Target, an MmcQ-like protein from bacteria: MTKRQLINYCLEHYDCILDYPFDEVTAVMKLTANQKMFALIAERNESVYINLKCNPDEALILRDQFGCITEGYHMNKKHWNTVIQDGDVPFELVQTMMDNSYDLVKPKMKK

Starting nanobody, numbered sequentially along the chain: QVQLQESGGGLVQAGGSLRLSCAASGNSISRYIMGWYRQAPGKEREFVAAIIINDKTHYADSVKGRFTISRDNAKNTVYLQMNSLKPEDTAVYYCASIGYNYWGQGTQVTVSS

In silico complex, binder last:
Amino acid sequence: MTKRQLINYCLEHYDCILDYPFDEVTAVMKLTANQKMFALIAERNESVYINLKCNPDEALILRDQFGCITEGYHMNKKHWNTVIQDGDVPFELVQTMMDNSYDLVKPKMKK
Amino acid sequence: QVQLQESGGGLVQAGGSLRLSCAASGNSISRYIMGWYRQAPGKEREFVAAIIINDKTHYADSVKGRFTISRDNAKNTVYLQMNSLKPEDTAVYYCASIGYNYWGQGTQVTVSS
Repeated sequence: MTKRQLINYCLEHYDCILDYPFDEVTAVMKLTANQKMFALIAERNESVYINLKCNPDEALILRDQFGCITEGYHMNKKHWNTVIQDGDVPFELVQTMMDNSYDLVKPKMKK
Repeated sequence: QVQLQESGGGLVQAGGSLRLSCAASGNSISRYIMGWYRQAPGKEREFVAAIIINDKTHYADSVKGRFTISRDNAKNTVYLQMNSLKPEDTAVYYCASIGYNYWGQGTQVTVSS
């Protein structure tokens, strides 16, 4: 998927806003409720990548399975993955990783 | 789409063993990272074990050496062999596809002292 396609997907499926807090090209998807980032979408070496928050145990397992999933670029490496959109990861997995990142960042209901 | 159904839970004495099964339908588990999670009452769900597509395994530190995850792709089934069970292993155990969020409904494991 392209950078624009990933941005549009996030805007359609999550209660979020698009921001460019660092430069004019690094897209950051922020939750409307708390203004926290759940996705960063950018390009490197002509490849699109998305940074997503992940449970630390699952992050390690996903990186062990997929070469295009790595430690979060310029982010907390324990809790963030970089997913490179070079075609070897199924988009269904990327969709679920976006869902999980959104859920991890959204405010928790106190019970 | 994958539907997951756990079985094999029950009541067992400390030091005992149980084998959990997770039957899958709708698609082959050979395409997924499969895992087990558990949730004790009043606690957050925690990771227990995973098996990746090439059958390499991962375990939480609390279960290493006691639990073994395996799978039989021909039967479309994932297993968790639990040995040397302790009361702190008491929880609802969930089968899941890691990364894809397919979840079973859970099976209760109760370890009495």

All structures and binding changes here are computed predictions, and none has been confirmed by measurement.

## Variant 1

Give me a call on A50V/I52T/I98R in the starting nanobody, our initial working design: keep, cut, or indifferent?

Prediction: Cut; modelled binding worsens sharply. In the working design, binder A50 rests against target I61, I52 lies against target D64 and Q65 (both binder residues are in CDR2), and CDR3 residue I98 packs on target E58. The variant has no reliable bound structure, so its new contacts are unknown. Arginine could in principle pair with E58, but any of the three substitutions may be responsible for the loss.

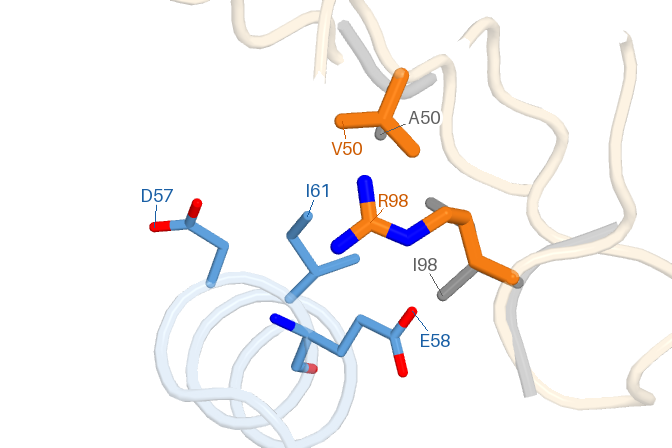
Binder substitutions I98R and A50V near target D57, E58 and I61, with old side chains in gray, new ones in orange and target residues in blue. In every panel, a dashed line is a polar contact in that particular model; a bond that most other predictions lack is treated as absent in the text.

## Variant 2

Is complex formation with the target favoured or disfavoured by K56R/I98R?

Prediction: Strongly disfavoured. Binder K56, in CDR2, forms a salt bridge with target D64. Arginine keeps that charge, yet the variant cannot be placed on the target with confidence. Suspicion falls on I98R, which is shared with variant 1 and replaces a compact hydrophobic side chain with a long charged one, although it is never tested alone.

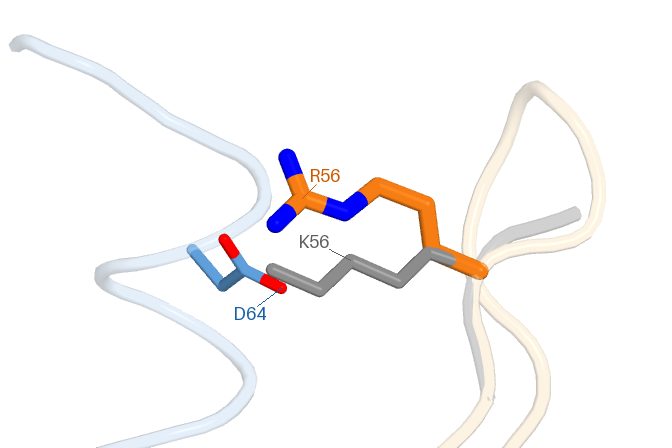
K56R beside target D64, with the variant laid onto the earlier design's pose.

## Variant 3

How does G99R/Y100N/Y102I fare against the target compared with the working design?

Prediction: It fares much worse, with no dependable binding mode. All three positions are in CDR3. Binder G99 only grazes target L62, L93, T96 and M97, while Y100 packs on target E92 and L93 and Y102 hydrogen-bonds to E92. The variant puts a large charged residue beside a mostly hydrophobic patch and removes both aromatic rings, and these effects cannot be separated.

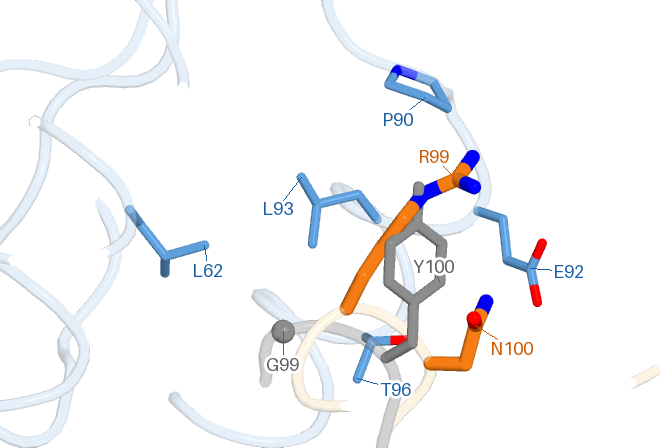
G99R and Y100N near target L62, P90, E92, L93 and T96, with the variant laid onto the earlier design's pose.

## Variant 4

Would you expect G99K to help this binder engage the target?

Prediction: No, it should greatly hinder engagement. This substitution alone is enough to lose a credible pose. Glycine has no side chain, which probably lets CDR3 lie close to target L62, L93, T96 and M97. Lysine would need both room and a polar environment for its charge, and this patch seems to offer little of either.

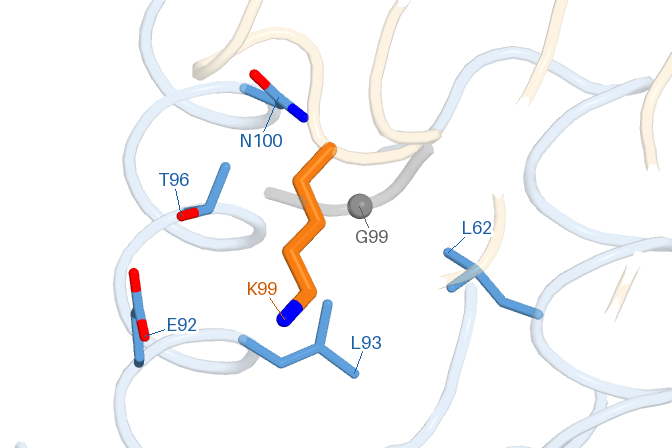
G99K among target L62, E92, L93, T96 and N100, with the variant laid onto the earlier design's pose.

## Variant 5

Up, down, or flat: how does A50F affect binding?

Prediction: Down, by a lot. The methyl group of binder A50 packs on target I61, and with phenylalanine there no convincing complex emerges. A ring might seem a good partner for isoleucine, but binder I33, F47 and H58 already surround I61, so there is probably no space for it.

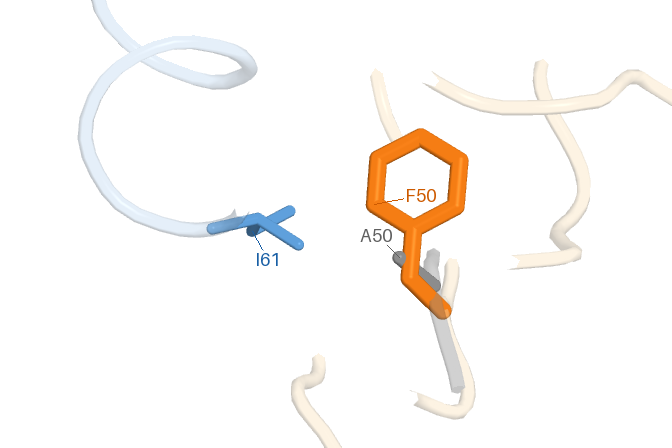
A50F next to target I61.

## Variant 6

What is the call on I33H/Y100F/Y102D: keep, cut, or indifferent?

Prediction: Cut; computed binding falls steeply, and the pose becomes uncertain. Binder I33, in CDR1, packs on target I61 and Q65, and histidine is a more polar replacement. Y100F removes only a hydroxyl, whereas Y102D puts a negative charge where tyrosine hydrogen-bonds to the acidic target E92. Poorer packing and charge repulsion are both plausible causes.

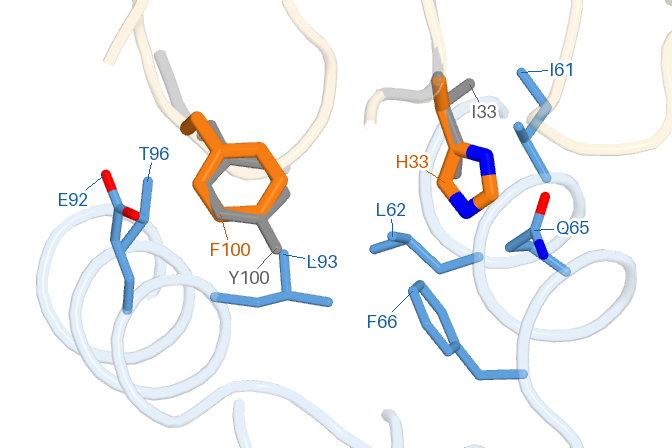
Y100F and I33H near target I61, L62, Q65, F66, E92, L93 and T96, with the variant laid onto the earlier design's pose.

## Variant 7

Does N54M/G99N/Y100W favour or disfavour complex formation?

Prediction: It heavily disfavours it, leaving no trustworthy bound structure. Binder N54, in CDR2, only brushes target Q65 in the working design. The other two substitutions enlarge neighbouring CDR3 residues that face target L93. Crowding there would fit the G99K result, but this combination does not establish it.

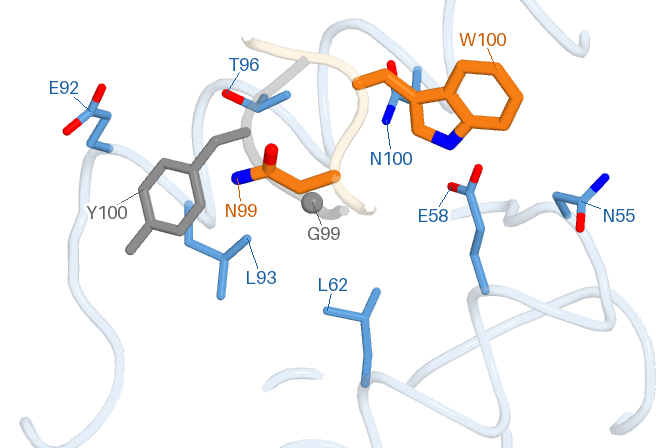
G99N and Y100W near target N55, E58, L62, E92, L93, T96 and N100, with the variant laid onto the earlier design's pose.

## Variant 8

How does N101S compare with the working design?

Prediction: It fares about equally. Binder N101, in CDR3, packs on target T96 and hydrogen-bonds to target N100. The shorter serine keeps the hydrogen bond and gives up the packing, which suggests that asparagine's contact with T96 adds little. The substitution is not carried forward.

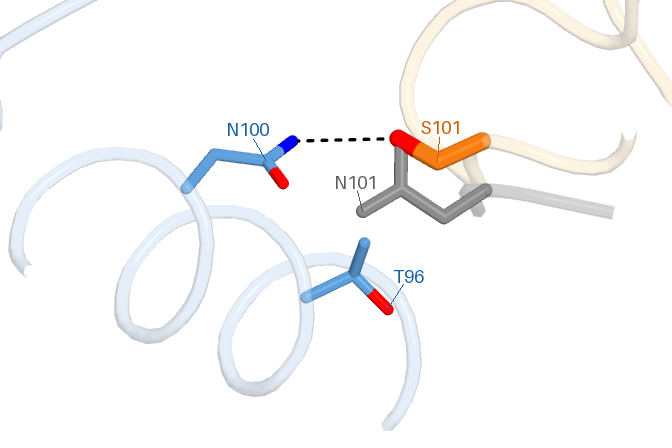
N101S beside target T96 and N100.

## Variant 9

Should I33W/Y100H/Y102D help the binder engage the target?

Prediction: No, it should hinder engagement severely. The variant finds no well-defined position on the target. Tryptophan is far bulkier than binder I33 against target I61 and Q65, and histidine offers target E92 and L93 a smaller ring than Y100 does. As in variant 6, a change at 33 comes together with an aspartate near E92, so neither can be singled out.

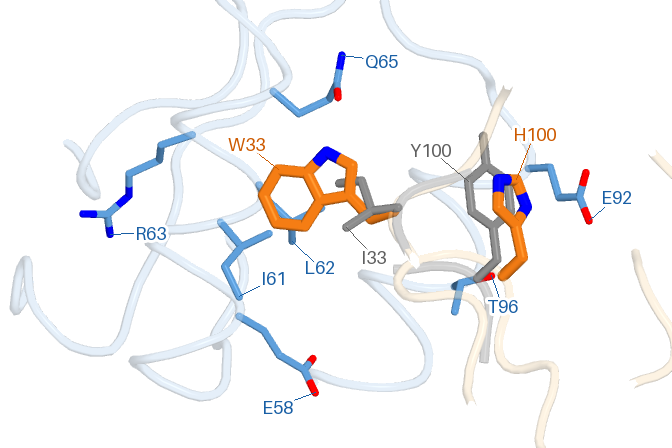
I33W and Y100H near target E58, I61, L62, R63, Q65, E92 and T96, with the variant laid onto the earlier design's pose.

## Variant 10

Does G99V send binding up, send it down, or leave it flat?

Prediction: Down. Valine packs on target L62 and L93, which glycine hardly reaches, but binder N101 loses its packing on target T96. Since that same loss is harmless in variant 8, it is unlikely to be the whole explanation. Valine may shift or strain the loop at a cost that outweighs its new hydrophobic contacts.

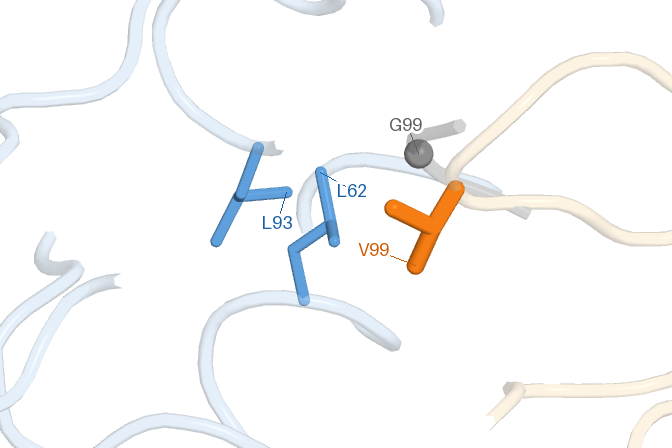
G99V against target L62 and L93.

## Variant 11

Keep, cut, or indifferent: what about I52N?

Prediction: Keep; modelled binding improves. Binder I52 packs on target D64 and Q65, while asparagine packs on Q65 only. Elsewhere, binder N54 gains a hydrogen bond to Q65, and I98 gains packing on target I61. A polar side chain may suit this polar stretch of helix better and let CDR2 settle against it. This variant becomes the working design.

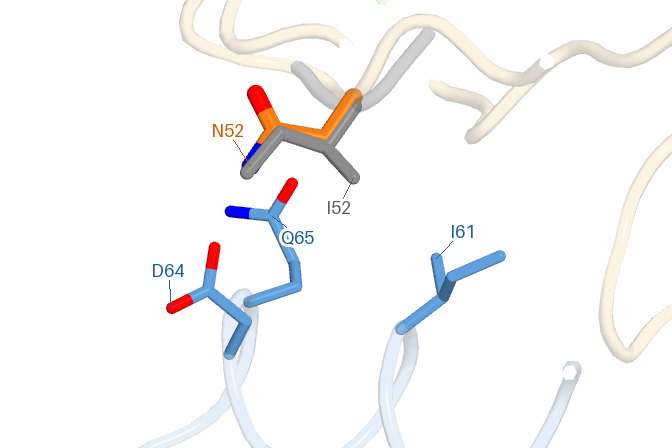
I52N near target I61, D64 and Q65.

## Variant 12

Is complex formation favoured or disfavoured by I98L/G99T/Y100H?

Prediction: Neither; formation is essentially unaffected. Leucine at binder 98 preserves the packing on target E58 and I61. T99 packs on target F66 and L93 and makes a backbone hydrogen bond to target T96. However, H100 gives up tyrosine's packing on E92 and L93, and binder Y102 loses its hydrogen bond to E92. Gains and losses may cancel. Position 99 can evidently hold a small side chain in this company, but the working design stays as it is.

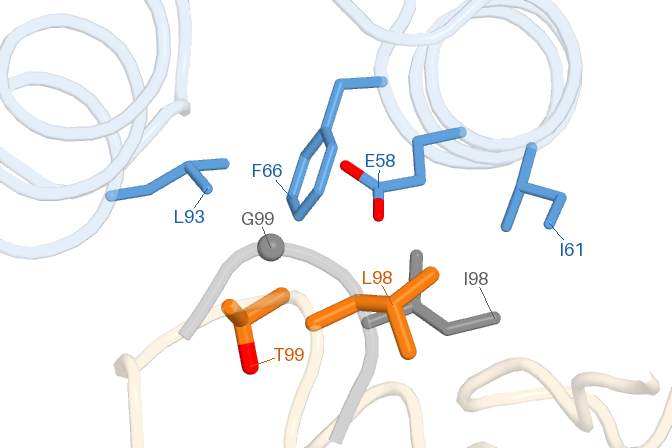
G99T and I98L near target E58, I61, F66 and L93.

## Variant 13

How does S28T/N101R fare relative to the working design?

Prediction: About the same. Binder position 28, in CDR1, has no lasting target contact with either residue. R101 forms a salt bridge with target E58 and packs on target T96 and N100, but lacks asparagine's hydrogen bond to N100. The charge pair may only repay that loss and the cost of holding a flexible side chain still. Neither substitution is retained.

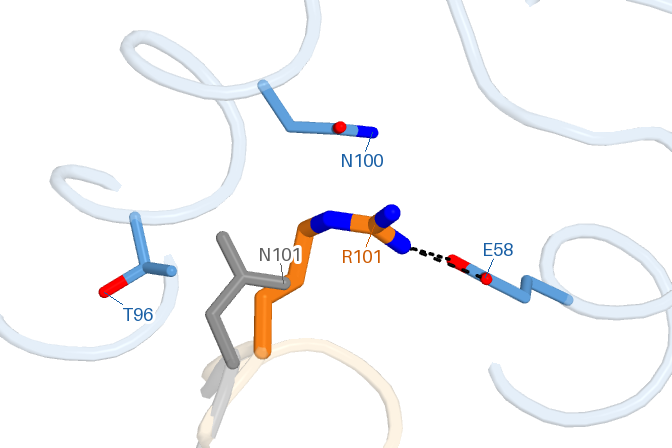
N101R near target E58, T96 and N100.

## Variant 14

Would you expect I53M/N101Y to help the binder engage the target?

Prediction: Yes, it should help. In CDR2, M53 keeps isoleucine's packing and backbone hydrogen bond with target Q65. Y101 retains asparagine's contacts with target T96 and N100, adds packing on N100, and reaches target E58 with both packing and a hydrogen bond. Binder G99 also gains a backbone hydrogen bond to T96. The contacts point to tyrosine, with its broad ring and hydroxyl, though a contribution from methionine cannot be excluded. Both substitutions join the working design.

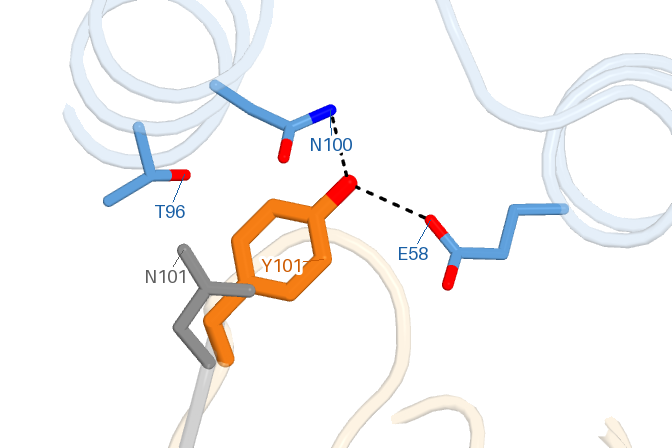
N101Y near target E58, T96 and N100.

## Variant 15

Up, down, or flat: what does Y100K/Y101F/Y102R do to binding?

Prediction: Far down. Binder K100 trades packing on target E92 and L93 for a salt bridge with E92. F101, lacking the hydroxyl, loses the hydrogen bonds to target E58 and N100 and scarcely touches either residue. R102 makes no stable contact in place of tyrosine's hydrogen bond to E92. Another salt bridge appears between binder framework E44 and target K108, but the new charge pairs apparently cannot replace what the tyrosines provide.

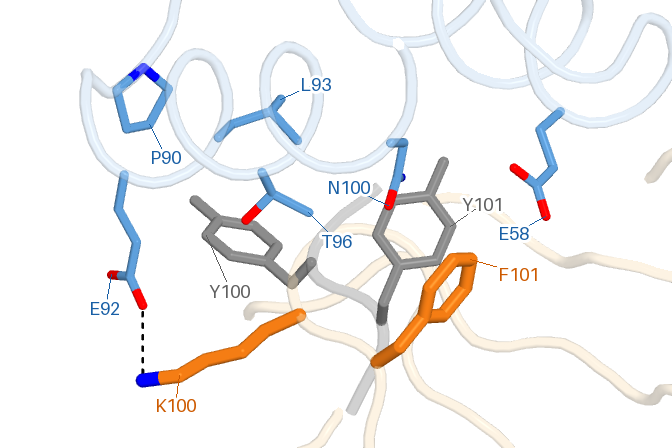
Y101F and Y100K near target E58, P90, E92, L93, T96 and N100.

## Variant 16

Give me a call on G99S/Y102T: keep, cut, or indifferent?

Prediction: Cut; computed binding worsens. Binder S99 lacks glycine's backbone hydrogen bond to target T96 and only skims L93 and T96. T102 loses the hydrogen bond to target E92, and binder Y101 stops packing on target E58. CDR3 seems to sit less snugly, and either substitution could be the cause.

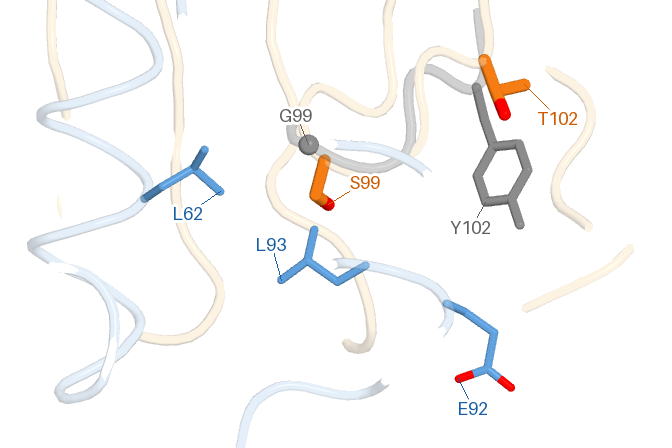
G99S and Y102T near target L62, E92 and L93.

## Variant 17

Is complex formation favoured or disfavoured by M34I/H58Y/Y102F?

Prediction: Favoured. In CDR2, binder Y58 keeps histidine's packing on target I61 and D64 and restores a hydrogen bond to D64, which H58 makes in the starting nanobody but not in the working design. Position 34, in CDR1, has no persistent target contact before or after. F102 gives up the hydrogen bond to target E92, so that bond appears dispensable. H58Y offers the most visible explanation, but the other two may act through the binder's own shape. All three are carried forward.

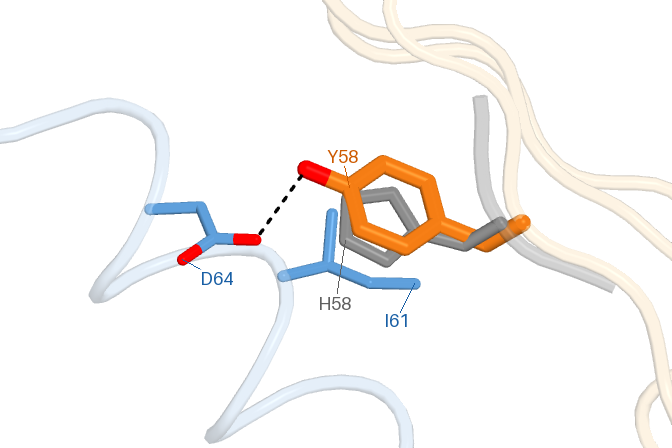
H58Y beside target I61 and D64.

## The resulting design

The best design overall carries M34I/I52N/I53M/H58Y/N101Y/Y102F. It has a confidently modelled interface and is predicted to bind far better than the starting nanobody.

Its sequence: QVQLQESGGGLVQAGGSLRLSCAASGNSISRYIIGWYRQAPGKEREFVAAINMNDKTYYADSVKGRFTISRDNAKNTVYLQMNSLKPEDTAVYYCASIGYYFWGQGTQVTVSS

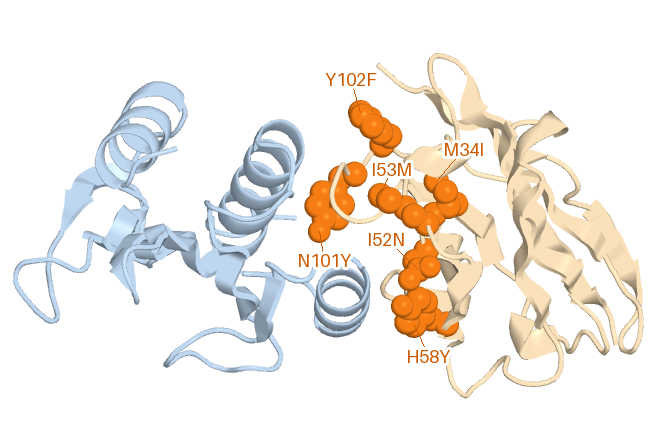
The whole final complex, with the target in pale blue, the binder in pale orange and side chains that differ from the start as orange spheres.

## What this target wants from a binder

Along the target helix bearing D57, E58, I61, D64 and Q65, the predictions favour close packing edged with polar contacts. Binder I33, F47 and Y58 cover I61, and position 50 should stay small. Framework Y37 hydrogen-bonds to E58. Target D64 takes a salt bridge from K56 and a hydrogen bond from Y58, while Q65 is met by the polar N52, the side chain and backbone of M53, and a hydrogen bond from N54.

In CDR3, they favour a branched hydrophobic residue at 98 and glycine at 99, whose backbone bonds to target T96. Threonine at 99 is tolerated in one combination. The best design has tyrosine at 100 to pack on target E92 and L93, and tyrosine at 101 to link target E58 and N100. Position 102 needs no hydrogen bond and can be phenylalanine.

The clearest things to avoid are phenylalanine at 50 and lysine or valine at 99, each of which weakens predicted binding by itself. Arginine at 98, histidine or tryptophan at 33, and aspartate at 102 are suspect, though seen only in combinations. Despite the acidic residues at this site, no variant that adds a positive charge is predicted to bind better.